The target is a type III secretion system (T3SS) SseB-like protein from Actinomycetes.

Target sequence: MSGPGRFGQSQASRREKNRMTRDNSPETVAELDRLDKAVRAAPAGDTTAQIALWRQTTALEHWFFIARGSADRPRPYAVAAEQGPMICLYSSAARANEAARALGLLDSEDGAAPLFGVPMPTAIDYVASFGQTGVVGVALDHPRLGHHIPLTNLGLLKGWIEGVGR

Starting minibinder: MIRLRIARIYDFDGNEYFSVYFIDDDGDELATLIAYIDDDDDDDDIEFDLELENPEFKVTEEQLERALKLVKKNRKKWPRLKIR

This is the structural model for those sequences.
């Protein structure tokens, strides 16, 4: 009894579709601020807090990014650093929006910041794919926070999600 | 003084919505209005949710109208992004 001439569009409501891409839990995001303080307080050579901070980024349901480039091939915003370009990931859409304004990336005060979210764990592979274009690292919540890792360390984060090793 | 900041947020499948953040003088977020984008181009009837980050904050009708005006101003400014 299927209706052969009907090539209908999805009937899912726009509200239901948009709710699937909601921001990360405020509690998960707030823990990053606590860990930031712990990293800043840690003695030289003690990496425990830094590891905990990057583990916490894997608890985010999405990584958010500021969209740059063209609509056909959007790119995540990357900041220029001495070692090379670093993709800026954001722990929330609100923090990405804050950054876009602080970094002067908007044309007007009333203009919407264009942001996008990528679900975990796909976000790790998404960011890693930019190594082919010369990206060397990832910065967390730039410029609000000052933490970054080499792109080659993304394999460690992926291992943490999969529960491999130690 | 409440400052409004708008973002257009895309998911990995290319669906999109607006967030309007209500921010106080200290930079703290008080509320977020989430507005849904409709292909029908009918701006008179914007569907939205309102989330309070500060439960004591009361959004006035004038603030709500300002937020919806920002959404209308930005609704057709960007093409859909293909993130995948």
């Amino acid at each position: 009894m299927s209706g052969p001439g009907r090539f209908g569009q999805s009937q899912a409501s726009r509200r239901e579709k948009n709710r699937m891409t909601r921001d990360n839990s405020p509690e998960t995001v707030a823990e990053l601020d606590r860990l930031d303080k712990a990293v800043r307080a840690a003695p030289a050579g003690d990496t425990t807090a830094q590891i905990a901070l990057w583990r916490q980024t894997t608890a985010l349901e999405h990584w958010f990014f500021i969209a740059r480039g063209s609509a056909d091939r959007p790119r995540p915003y990357a900041v220029a650093a001495e070692q090379g370009p670093m993709i800026c990931l954001y722990s929330s859409a609100a923090r990405a929006n804050e950054a876009a304004r602080a970094l002067g990336l908007l044309d007007s005060e009333d203009g919407a910041a264009p942001l996008f979210g990528v679900p975990m764990p796909t976000a790790i592979d998404y960011v890693a794919s930019f190594g082919q274009t010369g990206v060397v690292g990832v910065a967390l919540d730039h410029p609000r926070l000052g933490h970054h890792i080499p792109l080659t360390n993304l394999g460690l984060l992926k291992g943490w999600i999969e529960g491999v090793g130690r | 003084m409440i400052r409004l900041r708008i973002a257009r947020i895309y998911d990995f499948d290319g669906n999109e919505y607006f967030s309007v953040y209500f921010i106080d003088d200290d930079g703290d977020e008080l509320a977020t209005l989430i507005a849904y984008i409709d292909d029908d181009d009918d701006d008179d009837d914007i569907e939205f949710d309102l989330e309070l980050e500060n439960p004591e904050f009361k959004v006035t009708e004038e603030q709500l109208e300002r937020a919806l005006k920002l959404v209308k101003k930005n609704r057709k400014k960007w093409p859909r992004l293909k993130i995948r």

None of these binders has been made or tested, and every structure and effect on binding is a computed prediction.

## Positions 18 and 21

The first mutant changes phenylalanine 18 to leucine and tyrosine 21 to arginine, both in the binder's second strand. It scores below the starting design, which remains the template for further changes.

Tyr21 rests against the target's helical Ala94 and Asn97 and hydrogen bonds to the Ala94 backbone, whereas arginine keeps only the packing with Ala94. Leu18 just grazes target Ala112, where Phe18 makes steady contact. Either lost ring could be responsible.

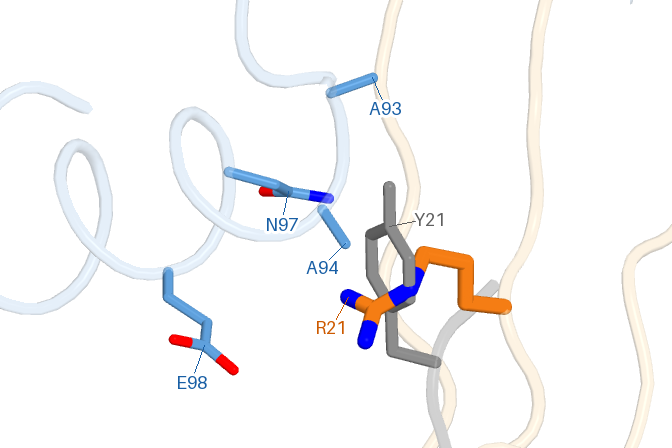
Tyrosine 21 to arginine, with the old side chain in gray, the new one in orange, and target Ala93, Ala94, Asn97 and Glu98 in blue. The close-ups each come from a single predicted structure, whose polar contacts are dashed; a bond that most other predictions lack is treated as absent in the text.

## Position 9

Changing isoleucine 9 to leucine, in the first strand, is predicted to be very harmful, and the template stays.

Leucine retains isoleucine's contacts with target Ala93 and Leu115 and even adds Phe64. However, the binder shifts, losing contacts with target Arg14, Arg15 and Thr21. Isoleucine branches at the beta carbon, next to the backbone, which suits a strand. Moving that branch outward may spoil the fit.

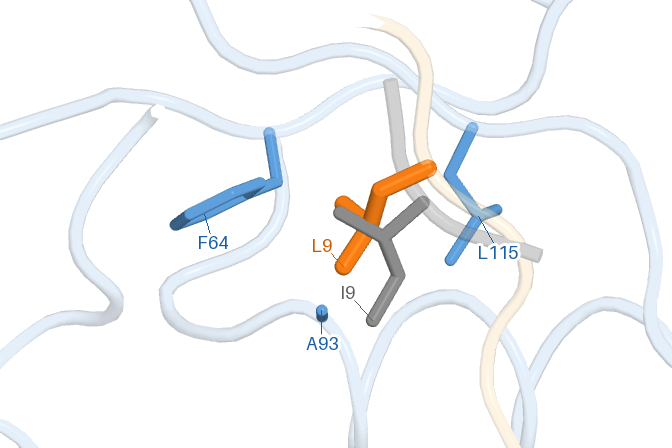
Isoleucine 9 to leucine, beside target Phe64, Ala93 and Leu115.

## Positions 6 and 18

This mutant combines isoleucine 6 to valine with phenylalanine 18 to threonine. The pair is expected to reduce affinity and is dropped.

In the first strand, Val6 still touches target Ala112 but lacks isoleucine's backbone hydrogen bonds to Arg101 and Ala113. Thr18 makes no lasting contact with the target. Both original side chains lean on Ala112, so shrinking them together may loosen this end of the strand.

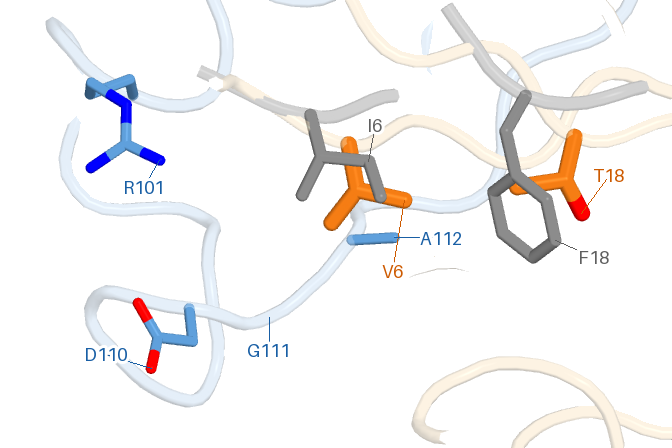
Isoleucine 6 to valine and phenylalanine 18 to threonine, with target Arg101, Asp110, Gly111 and Ala112.

## Position 5

Arginine 5 to histidine, in the first strand, is predicted to stabilize the complex. This mutant becomes the template.

The binder's Arg5 lies against the target's Arg101, putting two positive charges close together. Histidine preserves the packing but is mostly uncharged at neutral pH. Relief from repulsion is the likely benefit, and it comes despite lost contacts with target Arg14, Arg15 and Thr21. Those same contacts vanish with Leu9, so they probably do not explain that earlier result.

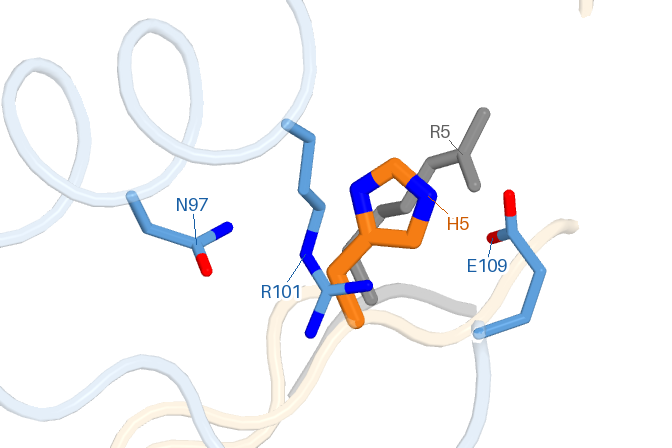
Arginine 5 to histidine, near target Asn97, Arg101 and Glu109.

## Positions 10 and 47

Next come tyrosine 10 to isoleucine in the first strand and glutamate 47 to tryptophan in a loop. The mutant is inferior by the score, and neither change is kept.

Ile10 maintains the backbone hydrogen bonds to target Leu115 and Gly117 but gives up tyrosine's packing against Phe116. Trp47 forfeits glutamate's salt bridge to target Arg14 and finds no steady partner. The binder's Tyr17 also loses a hydrogen bond to target Thr21. The missing charge pair is a plausible cause, though it is not tested alone.

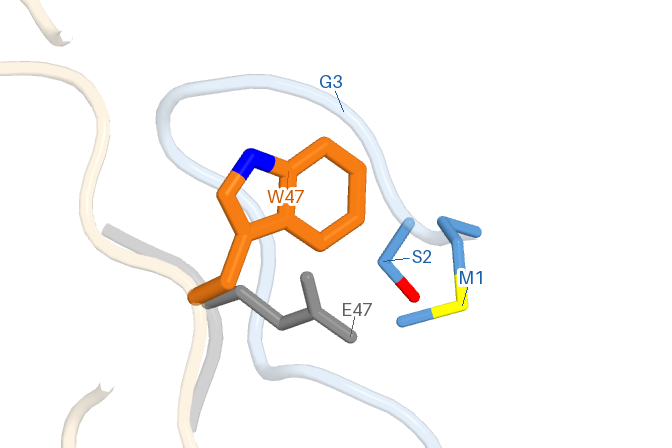
Glutamate 47 to tryptophan, with the old binder overlaid on the new pose and target Met1, Ser2 and Gly3 drawn.

## Positions 10 and 11

Changing tyrosine 10 to tryptophan and its strand neighbor aspartate 11 to glutamate is predicted to destabilize the complex, so the template stands.

Trp10 keeps the backbone bonds and the contact with target Phe116, and adds packing against Leu115. Asp11 sits against target Thr21, while the longer glutamate only brushes it and several nearby residues. The binder moves, separating its Phe12 from target Thr122 and its Pro79 and Lys82 from target Ala71. Two enlarged neighbors may be more than this stretch can accommodate.

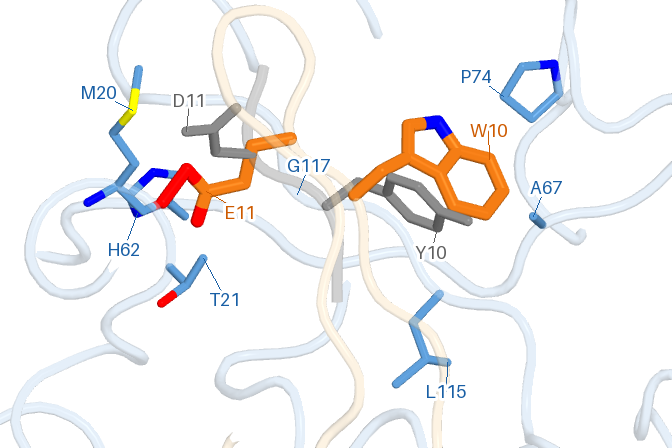
Tyrosine 10 to tryptophan and aspartate 11 to glutamate, among target Met20, Thr21, His62, Ala67, Pro74, Leu115 and Gly117.

## Position 74

In the binder's helix, asparagine 74 to histidine is predicted to be harmless. With no gain, it is not adopted.

Asn74 hydrogen bonds to the backbone of Asp110 and Ala112 in a target loop. Histidine retains the Asp110 bond and the packing against Gly111 and Ala112. The Ala112 bond therefore seems dispensable, as does the contact between binder Phe18 and Ala112, which also disappears.

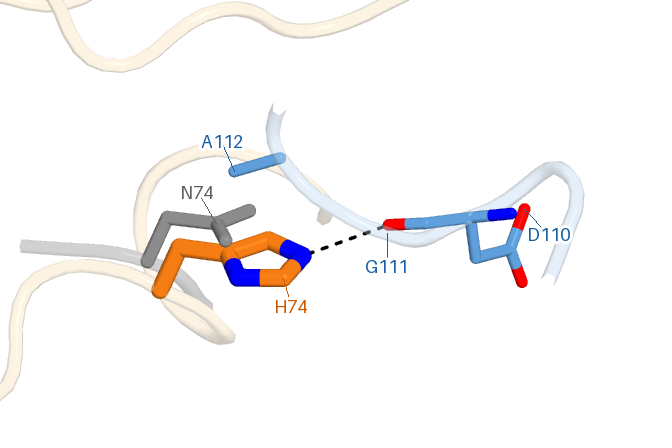
Asparagine 74 to histidine, beside target Asp110, Gly111 and Ala112.

## Positions 10 and 12

This mutant pairs tyrosine 10 to serine with phenylalanine 12 to tryptophan, in the loop after the first strand. It is expected to enhance affinity, and both changes join His5 in the template.

Serine lets go of target Phe116 but preserves the bonds to Leu115 and Gly117, which need only its backbone. Trp12 keeps phenylalanine's backbone bond to target Gly117 and its packing against Val118, Pro119 and Thr122, and the larger ring also reaches Tyr126. Broader coverage of this largely hydrophobic patch may explain the gain, although serine's share cannot be separated out.

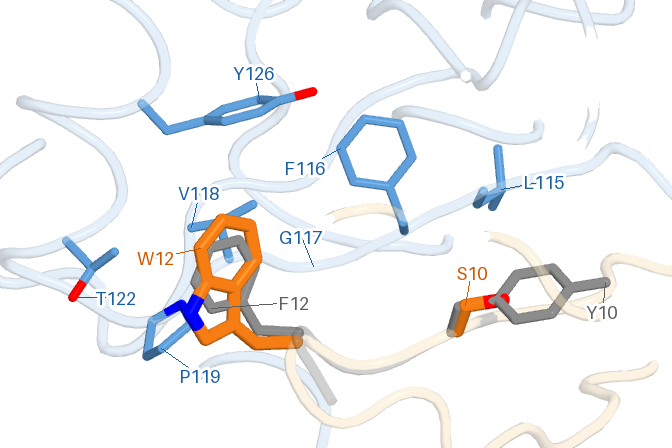
Phenylalanine 12 to tryptophan and tyrosine 10 to serine, with target Leu115 through Pro119, Thr122 and Tyr126.

## Position 51

Glutamate 51 to aspartate, in the fourth strand, scores about level with the template and is not carried forward.

Both acids form a salt bridge with target Arg22. Arginine's long, flexible side chain can presumably accommodate a partner that is one carbon shorter.

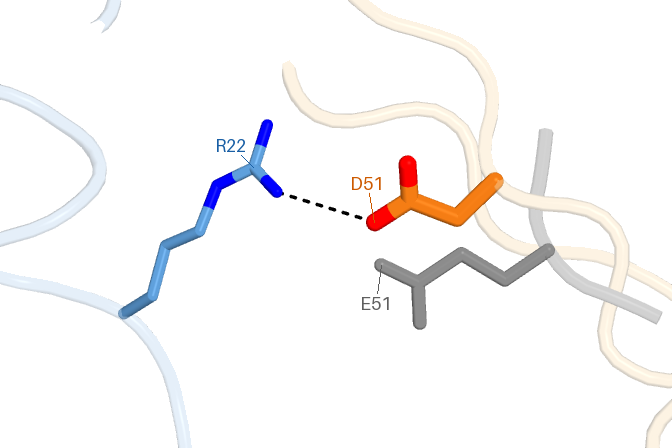
Glutamate 51 to aspartate, with target Arg22.

## Positions 74 and 83

Together, asparagine 74 to tyrosine and isoleucine 83 to glutamine are predicted to be harmful, leaving the template unchanged.

Like histidine, Tyr74 keeps the hydrogen bond to target Asp110 and loses the one to Ala112. In the binder's tail, Ile83 touches target Phe116 and Tyr126, whereas polar glutamine touches only Phe116. The binder also shifts. Since histidine loses the same bond without penalty, tyrosine's bulk or the reduced hydrophobic packing at position 83 is the likelier cause.

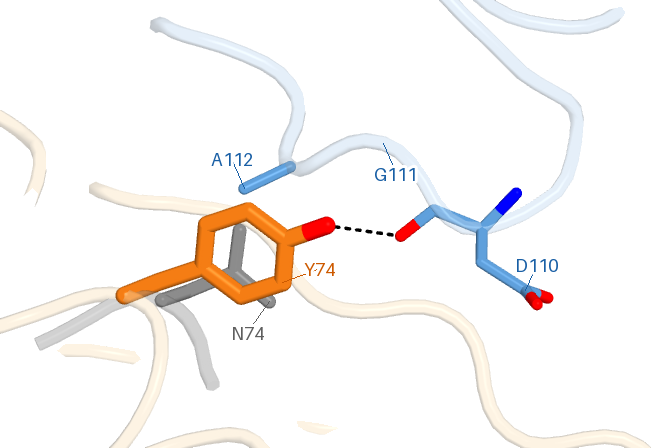
Asparagine 74 to tyrosine, beside target Asp110, Gly111 and Ala112.

## Positions 50 and 51

Here leucine 50 to phenylalanine accompanies glutamate 51 to aspartate in the fourth strand. Affinity is expected to stay about the same, and the template is retained.

Neither residue at position 50 steadily engages the target, and Asp51 again pairs with target Arg22. The interface appears indifferent to the added ring.

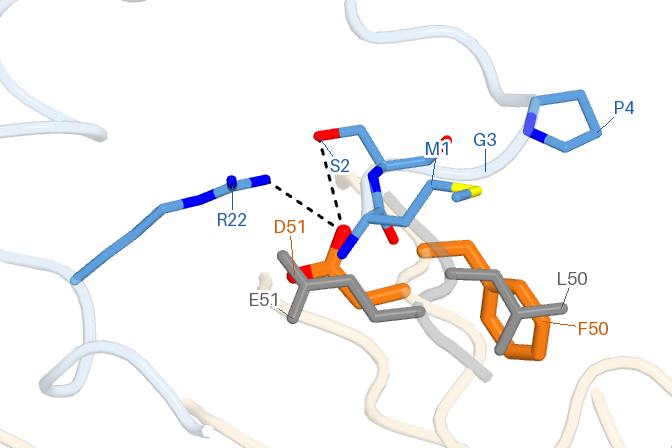
Glutamate 51 to aspartate and leucine 50 to phenylalanine, with target Met1 through Pro4 and Arg22.

## Positions 6 and 59

A mutant with isoleucine 6 to threonine and valine 59 to alanine is neither superior nor inferior by the score, so it is set aside.

Thr6 reproduces isoleucine's packing against target Ala112 and its backbone bonds to Arg101 and Ala113. Position 59, in a binder loop, has no stable target contact either way. Threonine is close to valine in shape, which suggests that size at position 6 alone does not explain the earlier result with Val6 and Thr18.

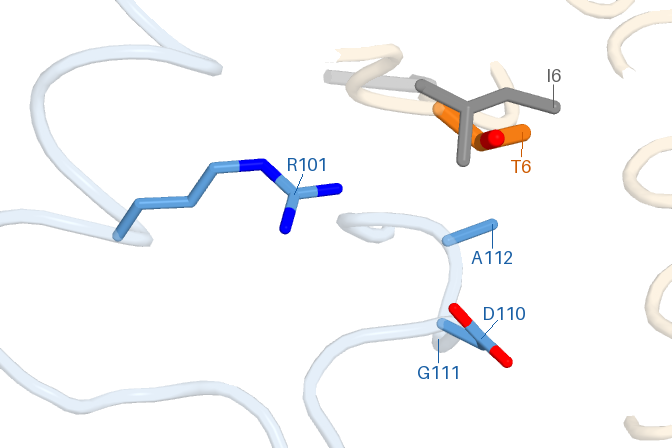
Isoleucine 6 to threonine, near target Arg101, Asp110, Gly111 and Ala112.

## Positions 45 and 74

Combining aspartate 45 to glutamate, in a binder loop, with asparagine 74 to histidine is predicted to leave the complex about as stable as before. Neither is kept.

Glu45 trades aspartate's salt bridge with target Arg6 for packing against Phe7. His74 behaves as it does alone, and the binder's His5 gains a hydrogen bond to target Arg101. Either the Arg6 bridge contributes little or the new contacts offset its loss.

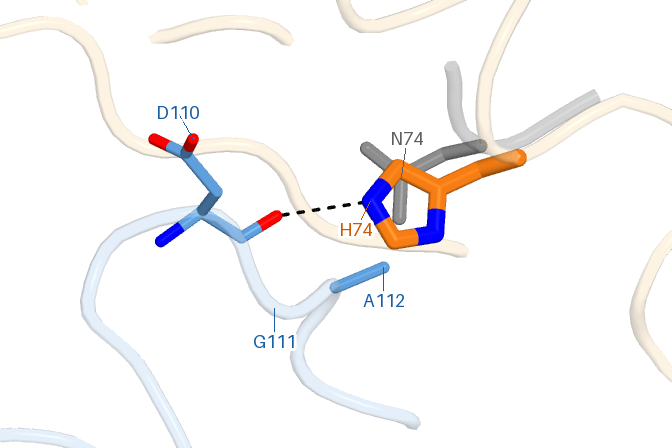
Asparagine 74 to histidine, with target Asp110, Gly111 and Ala112.

## Position 7

Alanine 7 to glycine, in the first strand, is predicted to be harmless but not helpful, so alanine stays.

Ala7 nestles against target Asn97 and Leu115. Without the methyl group, glycine only skims these residues, and binder Ile6 loses its backbone bond to target Arg101. New packing elsewhere, from binder Tyr36 and Trp78, might compensate, but the local contacts do not explain the tolerance.

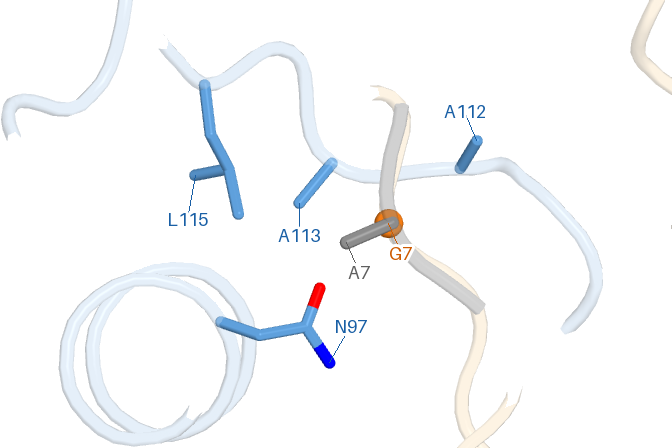
Alanine 7 to glycine, among target Asn97, Ala112, Ala113 and Leu115.

## Positions 9 and 48

With isoleucine 9 to valine and phenylalanine 48 to tyrosine, the mutant scores about the same as the template and does not replace it.

Position 48, in the fourth strand, has no steady target contact before or after. Val9 holds on to target Leu115 and adds Phe64. Leucine also reaches Phe64, on an earlier template, so that contact does not distinguish them. The beta branch that valine shares with isoleucine is a more plausible explanation.

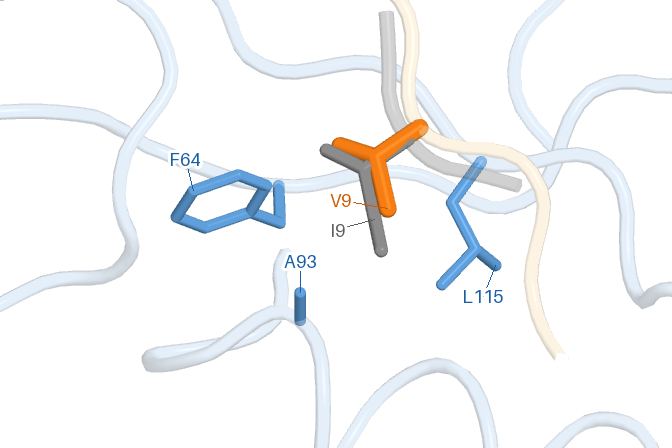
Isoleucine 9 to valine, beside target Phe64, Ala93 and Leu115.

## Position 61

No real effect on affinity is expected from glutamate 61 to aspartate, and the template stays. This position in the binder's helix keeps its negative charge and makes no lasting target contact with either side chain.

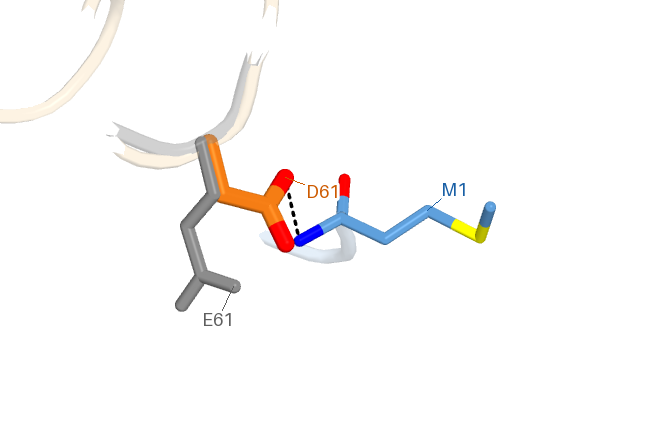
Glutamate 61 to aspartate, with the old binder overlaid on the new pose and target Met1 drawn.

## Position 6

On its own, isoleucine 6 to threonine is predicted to be harmless, and the template keeps isoleucine.

The packing against target Ala112 and the backbone bonds to Arg101 and Ala113 all persist. A polar, beta-branched residue apparently serves here as well as the original hydrophobic one.

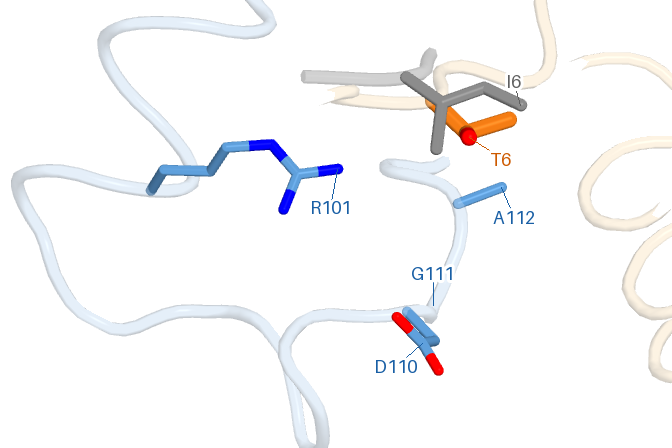
Isoleucine 6 to threonine, with target Arg101, Asp110, Gly111 and Ala112.

## What the target wants

The best design carries arginine 5 to histidine, tyrosine 10 to serine and phenylalanine 12 to tryptophan. It scores above the starting design, and its interface is predicted with confidence.

Final sequence: MIRLHIARISDWDGNEYFSVYFIDDDGDELATLIAYIDDDDDDDDIEFDLELENPEFKVTEEQLERALKLVKKNRKKWPRLKIR

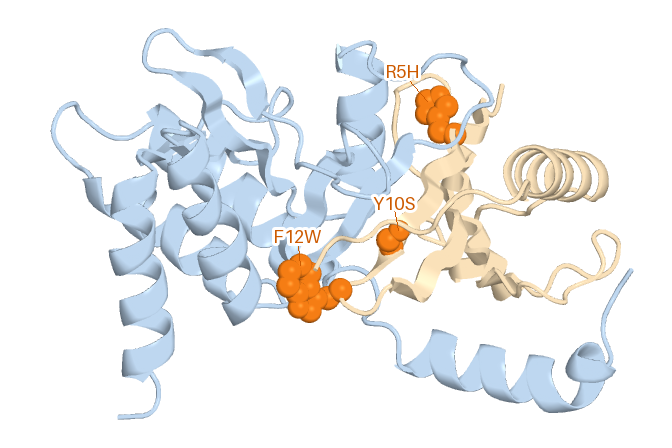
The final complex, with the target in pale blue, the binder in pale orange, and side chains that differ from the start as orange spheres.

The predictions favor a binder that pairs with the target's strand, using the backbone of positions 6, 8, 10 and 12 to bond with target Ala113, Leu115 and Gly117. Along this stretch, they prefer histidine to positively charged arginine at position 5, and beta-branched isoleucine or valine at 9. They also favor a small serine at 10 together with a broad tryptophan at 12 that reaches target Tyr126. Position 6 accepts isoleucine or threonine, and position 7 alanine or glycine.

Around that strand, the favored binder retains aromatic Phe18 and Tyr21, acidic Glu47 opposite target Arg14, and hydrophobic Ile83, though the evidence for each comes from paired changes. Either acid suits position 51, and asparagine or histidine suits 74.

The predictions argue most strongly against leucine at position 9. They also disfavor a positive charge beside target Arg101, enlarging positions 10 and 11 together, and combining Tyr74 with Gln83. Every mutant that shifts the binder's placement scores below its template, even when it picks up new contacts.